Design review of a minibinder against a Silanimonas DUF1311 protein

The binder covers a helical surface of the DUF1311 domain-containing protein from Silanimonas sp. Leucine, alanine, serine and isoleucine side chains form a largely nonpolar patch there, with a glutamate at its edge and a cluster of arginines alongside.

Target sequence: MVRILVPLLLCAAFAPGSTSASDRQFTSCMHRAGGITLEMLNCIGQAQERAEARLATTLSKAIGSLSPSRHDSLGDAQRAWLAYRRAHCGFLADPEGGTSASLVSADCWLSLTQERVAFLDTLVDHSTVLLR

Starting binder, 90 residues: MSEVEEDGEIIIAIYDEDGELVGIIIISEDGVSAYIFGDDPEEARITVPDEELIETVREALEEEYEEVEIELISEEGGRSRYRVRVRRRR

Backbone model:
Amino acid sequence: MVRILVPLLLCAAFAPGSTSASDRQFTSCMHRAGGITLEMLNCIGQAQERAEARLATTLSKAIGSLSPSRHDSLGDAQRAWLAYRRAHCGFLADPEGGTSASLVSADCWLSLTQERVAFLDTLVDHSTVLLR
Amino acid sequence: MSEVEEDGEIIIAIYDEDGELVGIIIISEDGVSAYIFGDDPEEARITVPDEELIETVREALEEEYEEVEIELISEEGGRSRYRVRVRRRR
Repeated sequence: MVRILVPLLLCAAFAPGSTSASDRQFTSCMHRAGGITLEMLNCIGQAQERAEARLATTLSKAIGSLSPSRHDSLGDAQRAWLAYRRAHCGFLADPEGGTSASLVSADCWLSLTQERVAFLDTLVDHSTVLLR
Repeated sequence: MSEVEEDGEIIIAIYDEDGELVGIIIISEDGVSAYIFGDDPEEARITVPDEELIETVREALEEEYEEVEIELISEEGGRSRYRVRVRRRR
């Protein structure tokens, strides 16, 4: 008798992260844009603004979750990441790429910012048990 | 939405001219801390929930910068937006 212990959780491990109100807001905006470049850029710009705000709050929480001895190196990593995002997304802003280059560059900024927020969130102490 | 109010902390985000987050100032009962990780921008923007906090922000920035100039740009919905110009000491 062969027992299969493959839990359904493996399928969830490859799924996109949980959907948020911000993700739904972005998806609805892009649907209404109907493939019109300026409308899509507006949607991405709004999502970027929300992601930058999330970056600020998540970074603050990550700092509060780390001992002071870790703060300088986190700051150094953040500085390096800013430089990387600007250089990488700037490279994707191919001036010969037409209107699609603007979308690729904007999506790059949004994606890298959201990924950074997700990483910083892994540093946040989510424990609700404040036992002394 | 409500994350700032949970712990009694006030977070002041510092954005450069391109809208990139280049620093944060954390104001809490335990004190004031500034974390600056962008290059010295010619101009930066901050939004302050209460104008009485602007002197606290100035003091935090003066830990890192020799010359700190802060100018009110606008007021929207009870929040004040400021332009900040700085020069690094070192």

At the start, binder residues L21, I24, I26 and Y35 lie across the patch running from target L55 to I63. Binder F37 rests against target L59, Q78, R79 and L82, while the binder's acidic D18, E20 and D39 face target R79, R85 and R86.

All structures and changes in binding described here are a computational model's predictions, and none has been measured. Each step mutates the incumbent, the best design so far, and is judged against it. Residues belong to the binder unless marked as the target's.

1. D18Q with F37W is predicted to be neutral, and the starting design stays. Q18 gives up the salt bridge to target R86. W37 still packs against target L59, Q78 and R79, losing L82 but adding a backbone hydrogen bond to R79. A larger aromatic ring seems tolerable in this loop, although the two effects could offset each other.

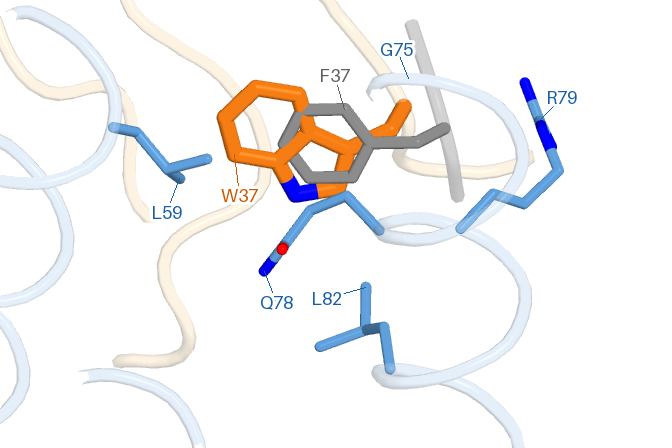
F37W is shown with the old side chain in gray, the new one in orange, and target L59, G75, Q78, R79 and L82 in blue. Throughout, dashed lines are the polar contacts of just the one model drawn; only those that persist from model to model count as bonds in the text.

2. Y15W with D39G is predicted to be strongly deleterious. In the incumbent, Y15 on the first strand grazes target E52 and A53, and loop residue D39 forms a salt bridge with target R79. The variant cannot be placed reliably on the target. Glycine removes the charge and may loosen the loop, but the bulkier tryptophan could also be responsible.

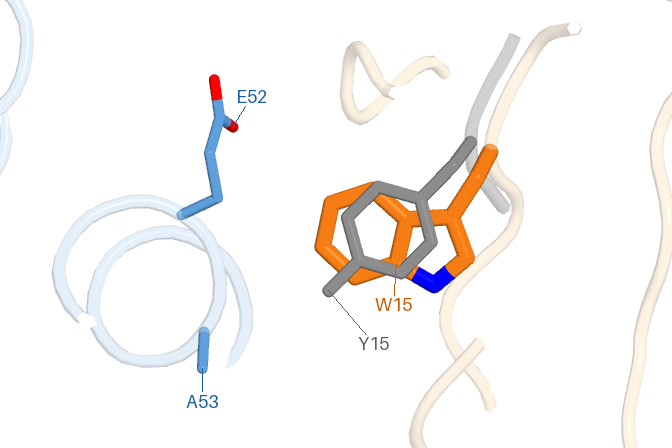
Y15W is shown beside target E52 and A53.

3. For L21I with D39E, the prediction is strongly deleterious. Loop residue L21 had packed against target L55 and A56, with a backbone hydrogen bond to target E52, and now no dependable binding mode emerges. Both mutations preserve chemical character, which suggests that shape matters: either the branching at 21 or the length of the acid facing target R79.

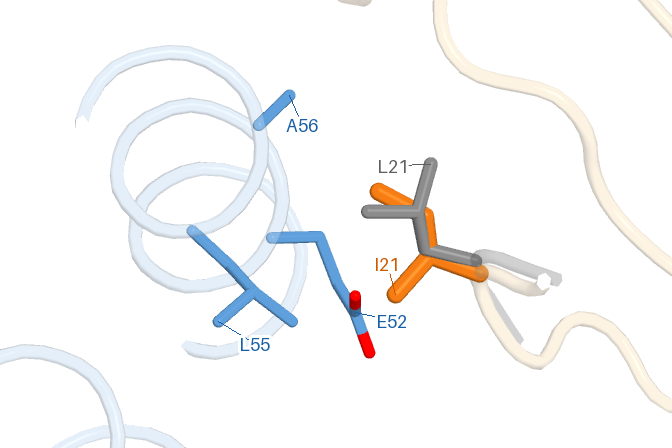
L21I appears with target E52, L55 and A56.

4. E3L and G38F together are predicted to be neutral and are not kept. Position 3 makes no lasting contact in either form. F38 loses the glycine's backbone hydrogen bond to target R79 without finding a partner for its ring, and I11 leaves target T57. Neither lost contact appears essential.

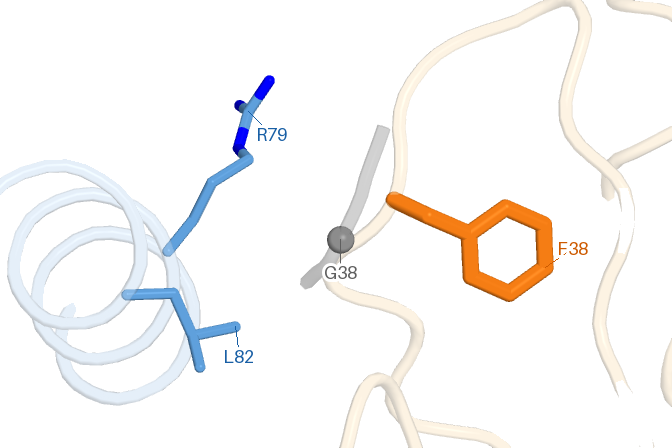
G38F is drawn near target R79 and L82.

5. Combining I24F with D39N is predicted to be strongly deleterious. I24, on the second strand, had sat against target A56, L59 and S60, and the variant has no well-defined placement. A phenyl ring may crowd that helix face, while asparagine cannot keep the salt bridge to target R79. The two causes cannot be separated.

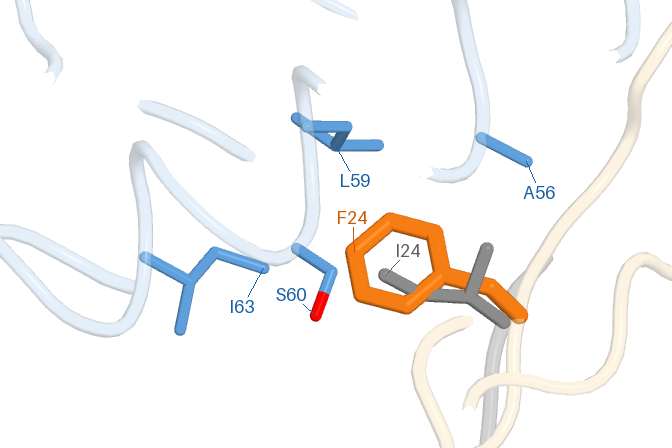
I24F is shown with target A56, L59, S60 and I63, the variant superimposed on the earlier design's pose.

6. D16N with T47S is predicted to be beneficial, and the pair enters the incumbent. Position 16, on the first strand, only brushes target R86 as either acid or amide. Position 47, on the fourth strand, has no steady contact before or after. The contacts do not explain the gain.

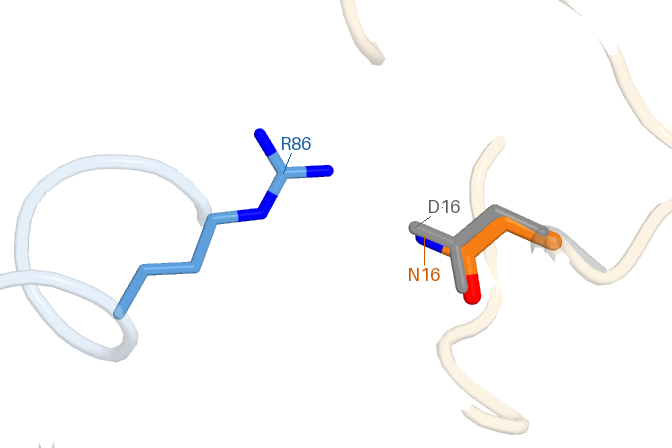
D16N is shown next to target R86.

7. I11R with F37M is predicted to be strongly deleterious. In the incumbent, I11 on the first strand lies against target S60, and F37 against target L59, Q78 and R79. The model finds no trustworthy arrangement for the variant. Flexible methionine may be a poor substitute for a flat ring, and arginine brings a long, charged side chain to a packing position.

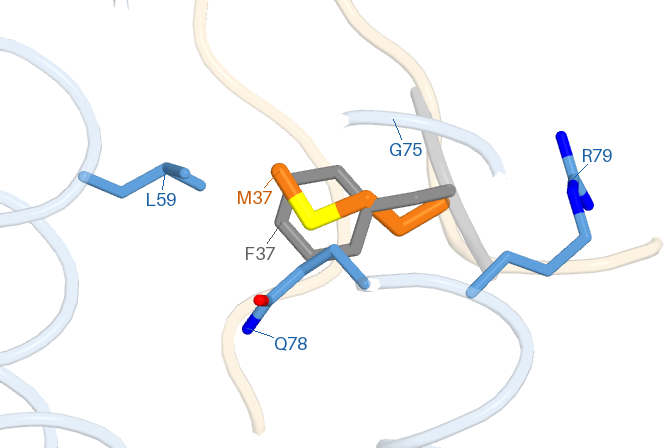
F37M appears among target L59, G75, Q78 and R79.

8. E20V, paired with R79F in the binder's own sixth strand, is predicted to be strongly deleterious. E20 had formed salt bridges with target R85 and R86 and packed against target R86 and W109. Valine keeps only the W109 contact, and the binder shifts on the target. Since binder position 79 has no steady contact either way, the lost carboxylate is the likelier cause.

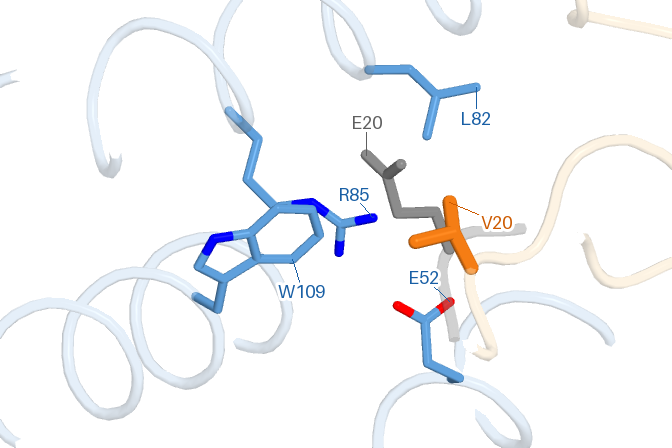
E20V is shown with target E52, L82, R85 and W109, the old binder superimposed on the new pose.

9. G38D and E64H are predicted to be beneficial together, and both are carried forward. Where glycine only skimmed target R79 and L82, D38 forms a salt bridge with target R86. Position 64, in the binder's helix, engages the target in neither form. The new charge pair plausibly supplies the gain, consistent with the neutral prediction for the variant carrying uncharged F38.

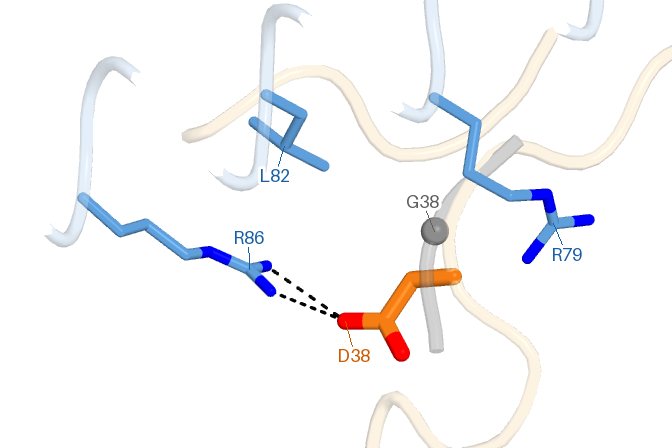
G38D is drawn with target R79, L82 and R86.

10. The prediction for D38W with D39Q is deleterious. W38 has no stable contact in place of the salt bridge to target R86, and Q39 retains only a glancing touch on target R79. E20 also stops packing against target R86. Neutralizing this loop probably spoils its match to the arginine cluster.

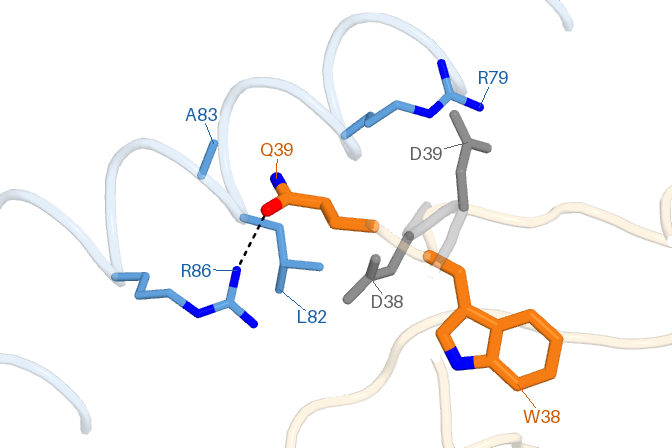
D38W and D39Q are shown with target R79, L82, A83 and R86.

11. I24Q with D38Q is predicted to be strongly deleterious. Q24 hydrogen-bonds to the backbone of target A56 and S60 and still packs against L59 and S60, but no longer against A56. Q38 loses the salt bridge to target R86, which pairs with D18 instead and loses its packing with E20. The new polar contacts apparently fail to compensate, perhaps because burying an amide costs its interactions with water.

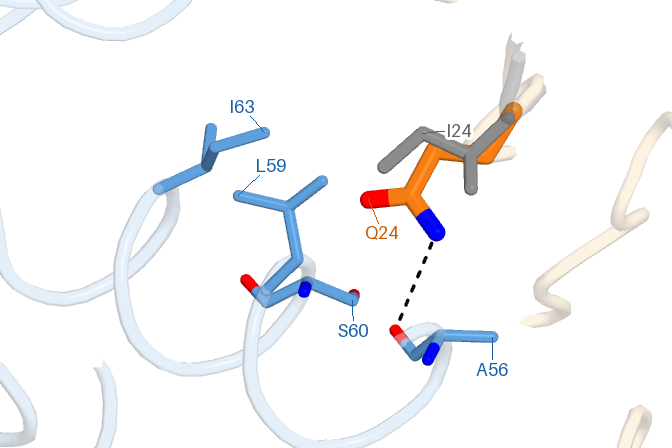
I24Q appears beside target A56, L59, S60 and I63.

12. Together, D7E and F37V are predicted to be strongly deleterious. Loop position 7 has no persistent target contact with either acid. V37 keeps target Q78 but no longer reaches L59 or R79, while D38 gains packing against target L82. Valine seems too small to span this site, which fits the tolerance of tryptophan in step 1.

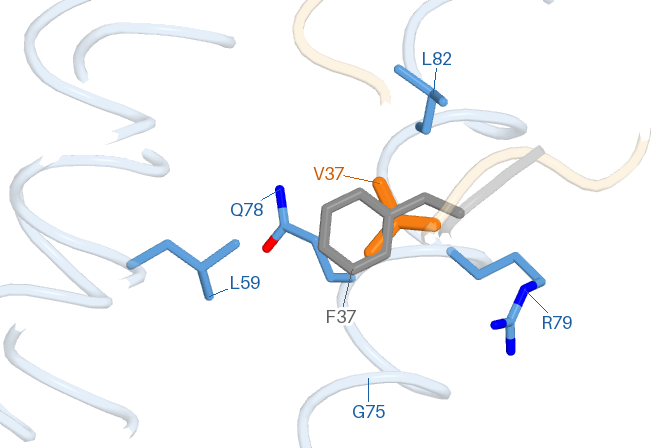
F37V is shown among target L59, G75, Q78, R79 and L82.

13. E9F with I36M is predicted to be deleterious. Loop position 9 grazes target S60 before and after, and position 36, on the third strand, keeps its backbone hydrogen bond to target R79. These unchanged contacts leave the loss unexplained, though exchanging a strand-favoring isoleucine could affect the binder's own structure.

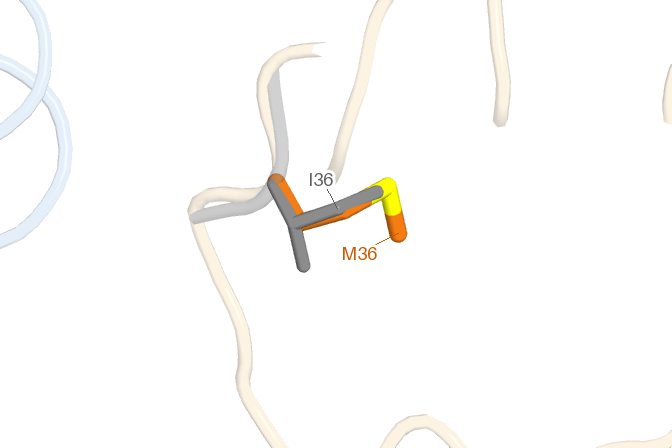
I36M is shown with no target residue near enough to draw.

14. Y65F with V86L is predicted to be beneficial, and this variant becomes the incumbent. Neither loop position 65 nor position 86 on the binder's sixth strand holds a contact with the target, before or after. Altered packing within the binder is a possible reason, but the contacts offer no direct explanation.

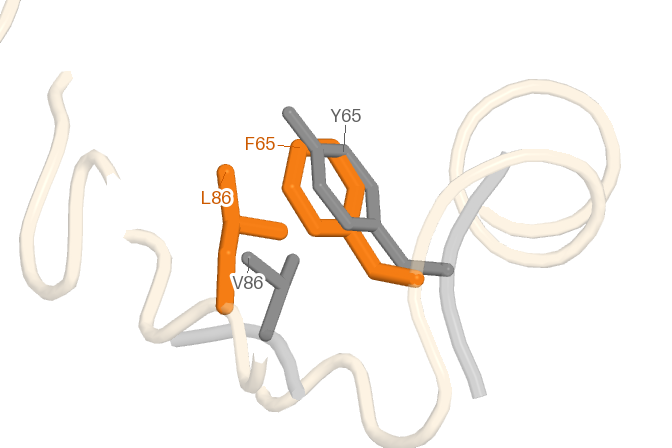
Y65F and V86L are shown with no target residue within drawing range.

15. Y15L combined with L21E is predicted to be deleterious. L15 loses the tyrosine's packing against target E52. E21 still lies on target L55 and A56 and hydrogen-bonds to the A56 backbone, but it loses the bond to target E52 and puts a negative charge near that acid. Elsewhere, E9, I11 and F37 gain contacts with target S60, A56 and G75 respectively, while E20 leaves target L82. Repulsion and lost packing around target E52 probably outweigh the additions.

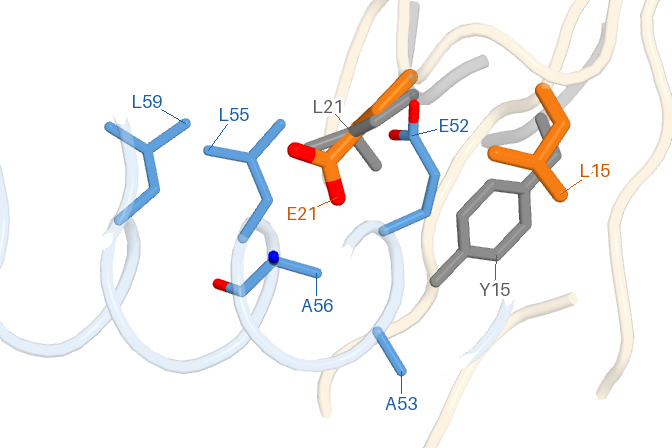
L21E and Y15L appear with target E52, A53, L55, A56 and L59.

16. For E9K with I25V, the prediction is neutral, so the incumbent stands. Position 9 trades a faint contact with target S60 for an equally faint one with target G64. Position 25, on the second strand, has no steady partner in either form. Tolerance of a charge reversal fits a peripheral role for position 9.

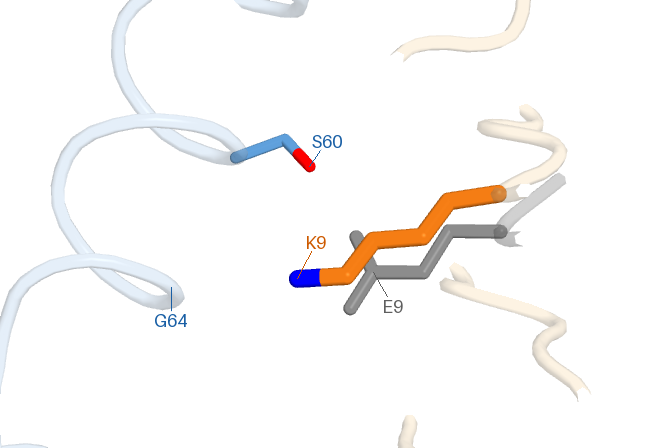
E9K is drawn near target S60 and G64.

17. E9F with D38H is predicted to be deleterious. F9 loses the light touch on target S60, and H38 loses the salt bridge to target R86. D18 pairs with that arginine and F37 gains target G75, but E20 no longer packs against target L82 or R86. The loss of D38 is a plausible cause, as in steps 10 and 11, although E9F also features in step 13 and may contribute.

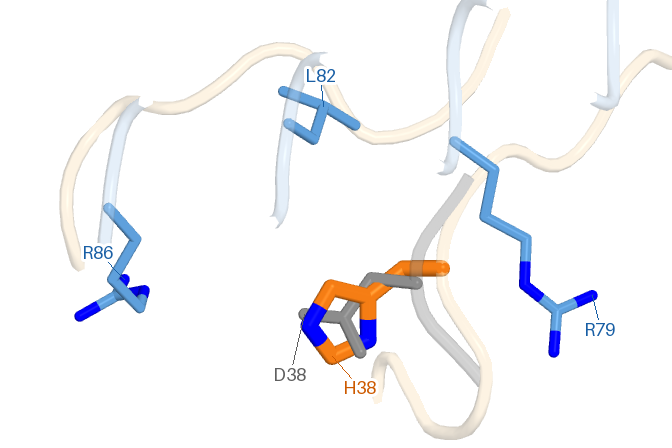
D38H is shown with target R79, L82 and R86.

The best design overall comes from step 14 and carries D16N, G38D, T47S, E64H, Y65F and V86L. Together these mutations are predicted to be strongly beneficial relative to the start, and the interface is modelled with confidence. Among them, only D38 makes a steady target contact.

Final binder: MSEVEEDGEIIIAIYNEDGELVGIIIISEDGVSAYIFDDDPEEARISVPDEELIETVREALEEHFEEVEIELISEEGGRSRYRVRLRRRR

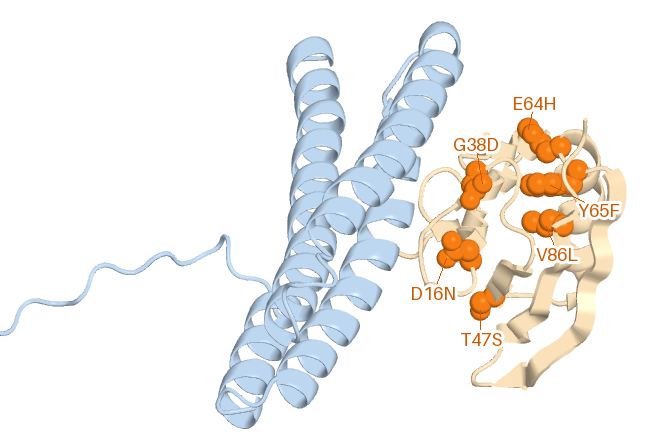
The whole final complex is shown with the target in pale blue, the binder in pale orange, and side chains that differ from the start as orange spheres.

Against this target, the predictions favor acidic loops facing the arginine cluster: E20 for target R85 and R86, D38 for target R86, and D39 for target R79. Every variant that replaces one of these acids is predicted to be deleterious, even the one with glutamate at 39. D18 appears more dispensable.

Beside the charges, the predictions favor an aromatic ring at 37, phenylalanine or tryptophan, against target L59 and Q78. They also favor aliphatic L21 and I24 along the helix from target L55 to S60, with Y15 next to target E52. I11, I26 and Y35 extend the packing over target S60 and I63, and Y35 hydrogen-bonds to target H71, though positions 26 and 35 are untested.

The changes to avoid, on these predictions, are a small or flexible residue at 37, a polar or bulky one at 24, an acid near target E52, and loss of the acids at 20, 38 and 39. Because every step changes two residues, each preference remains an inference from paired mutations.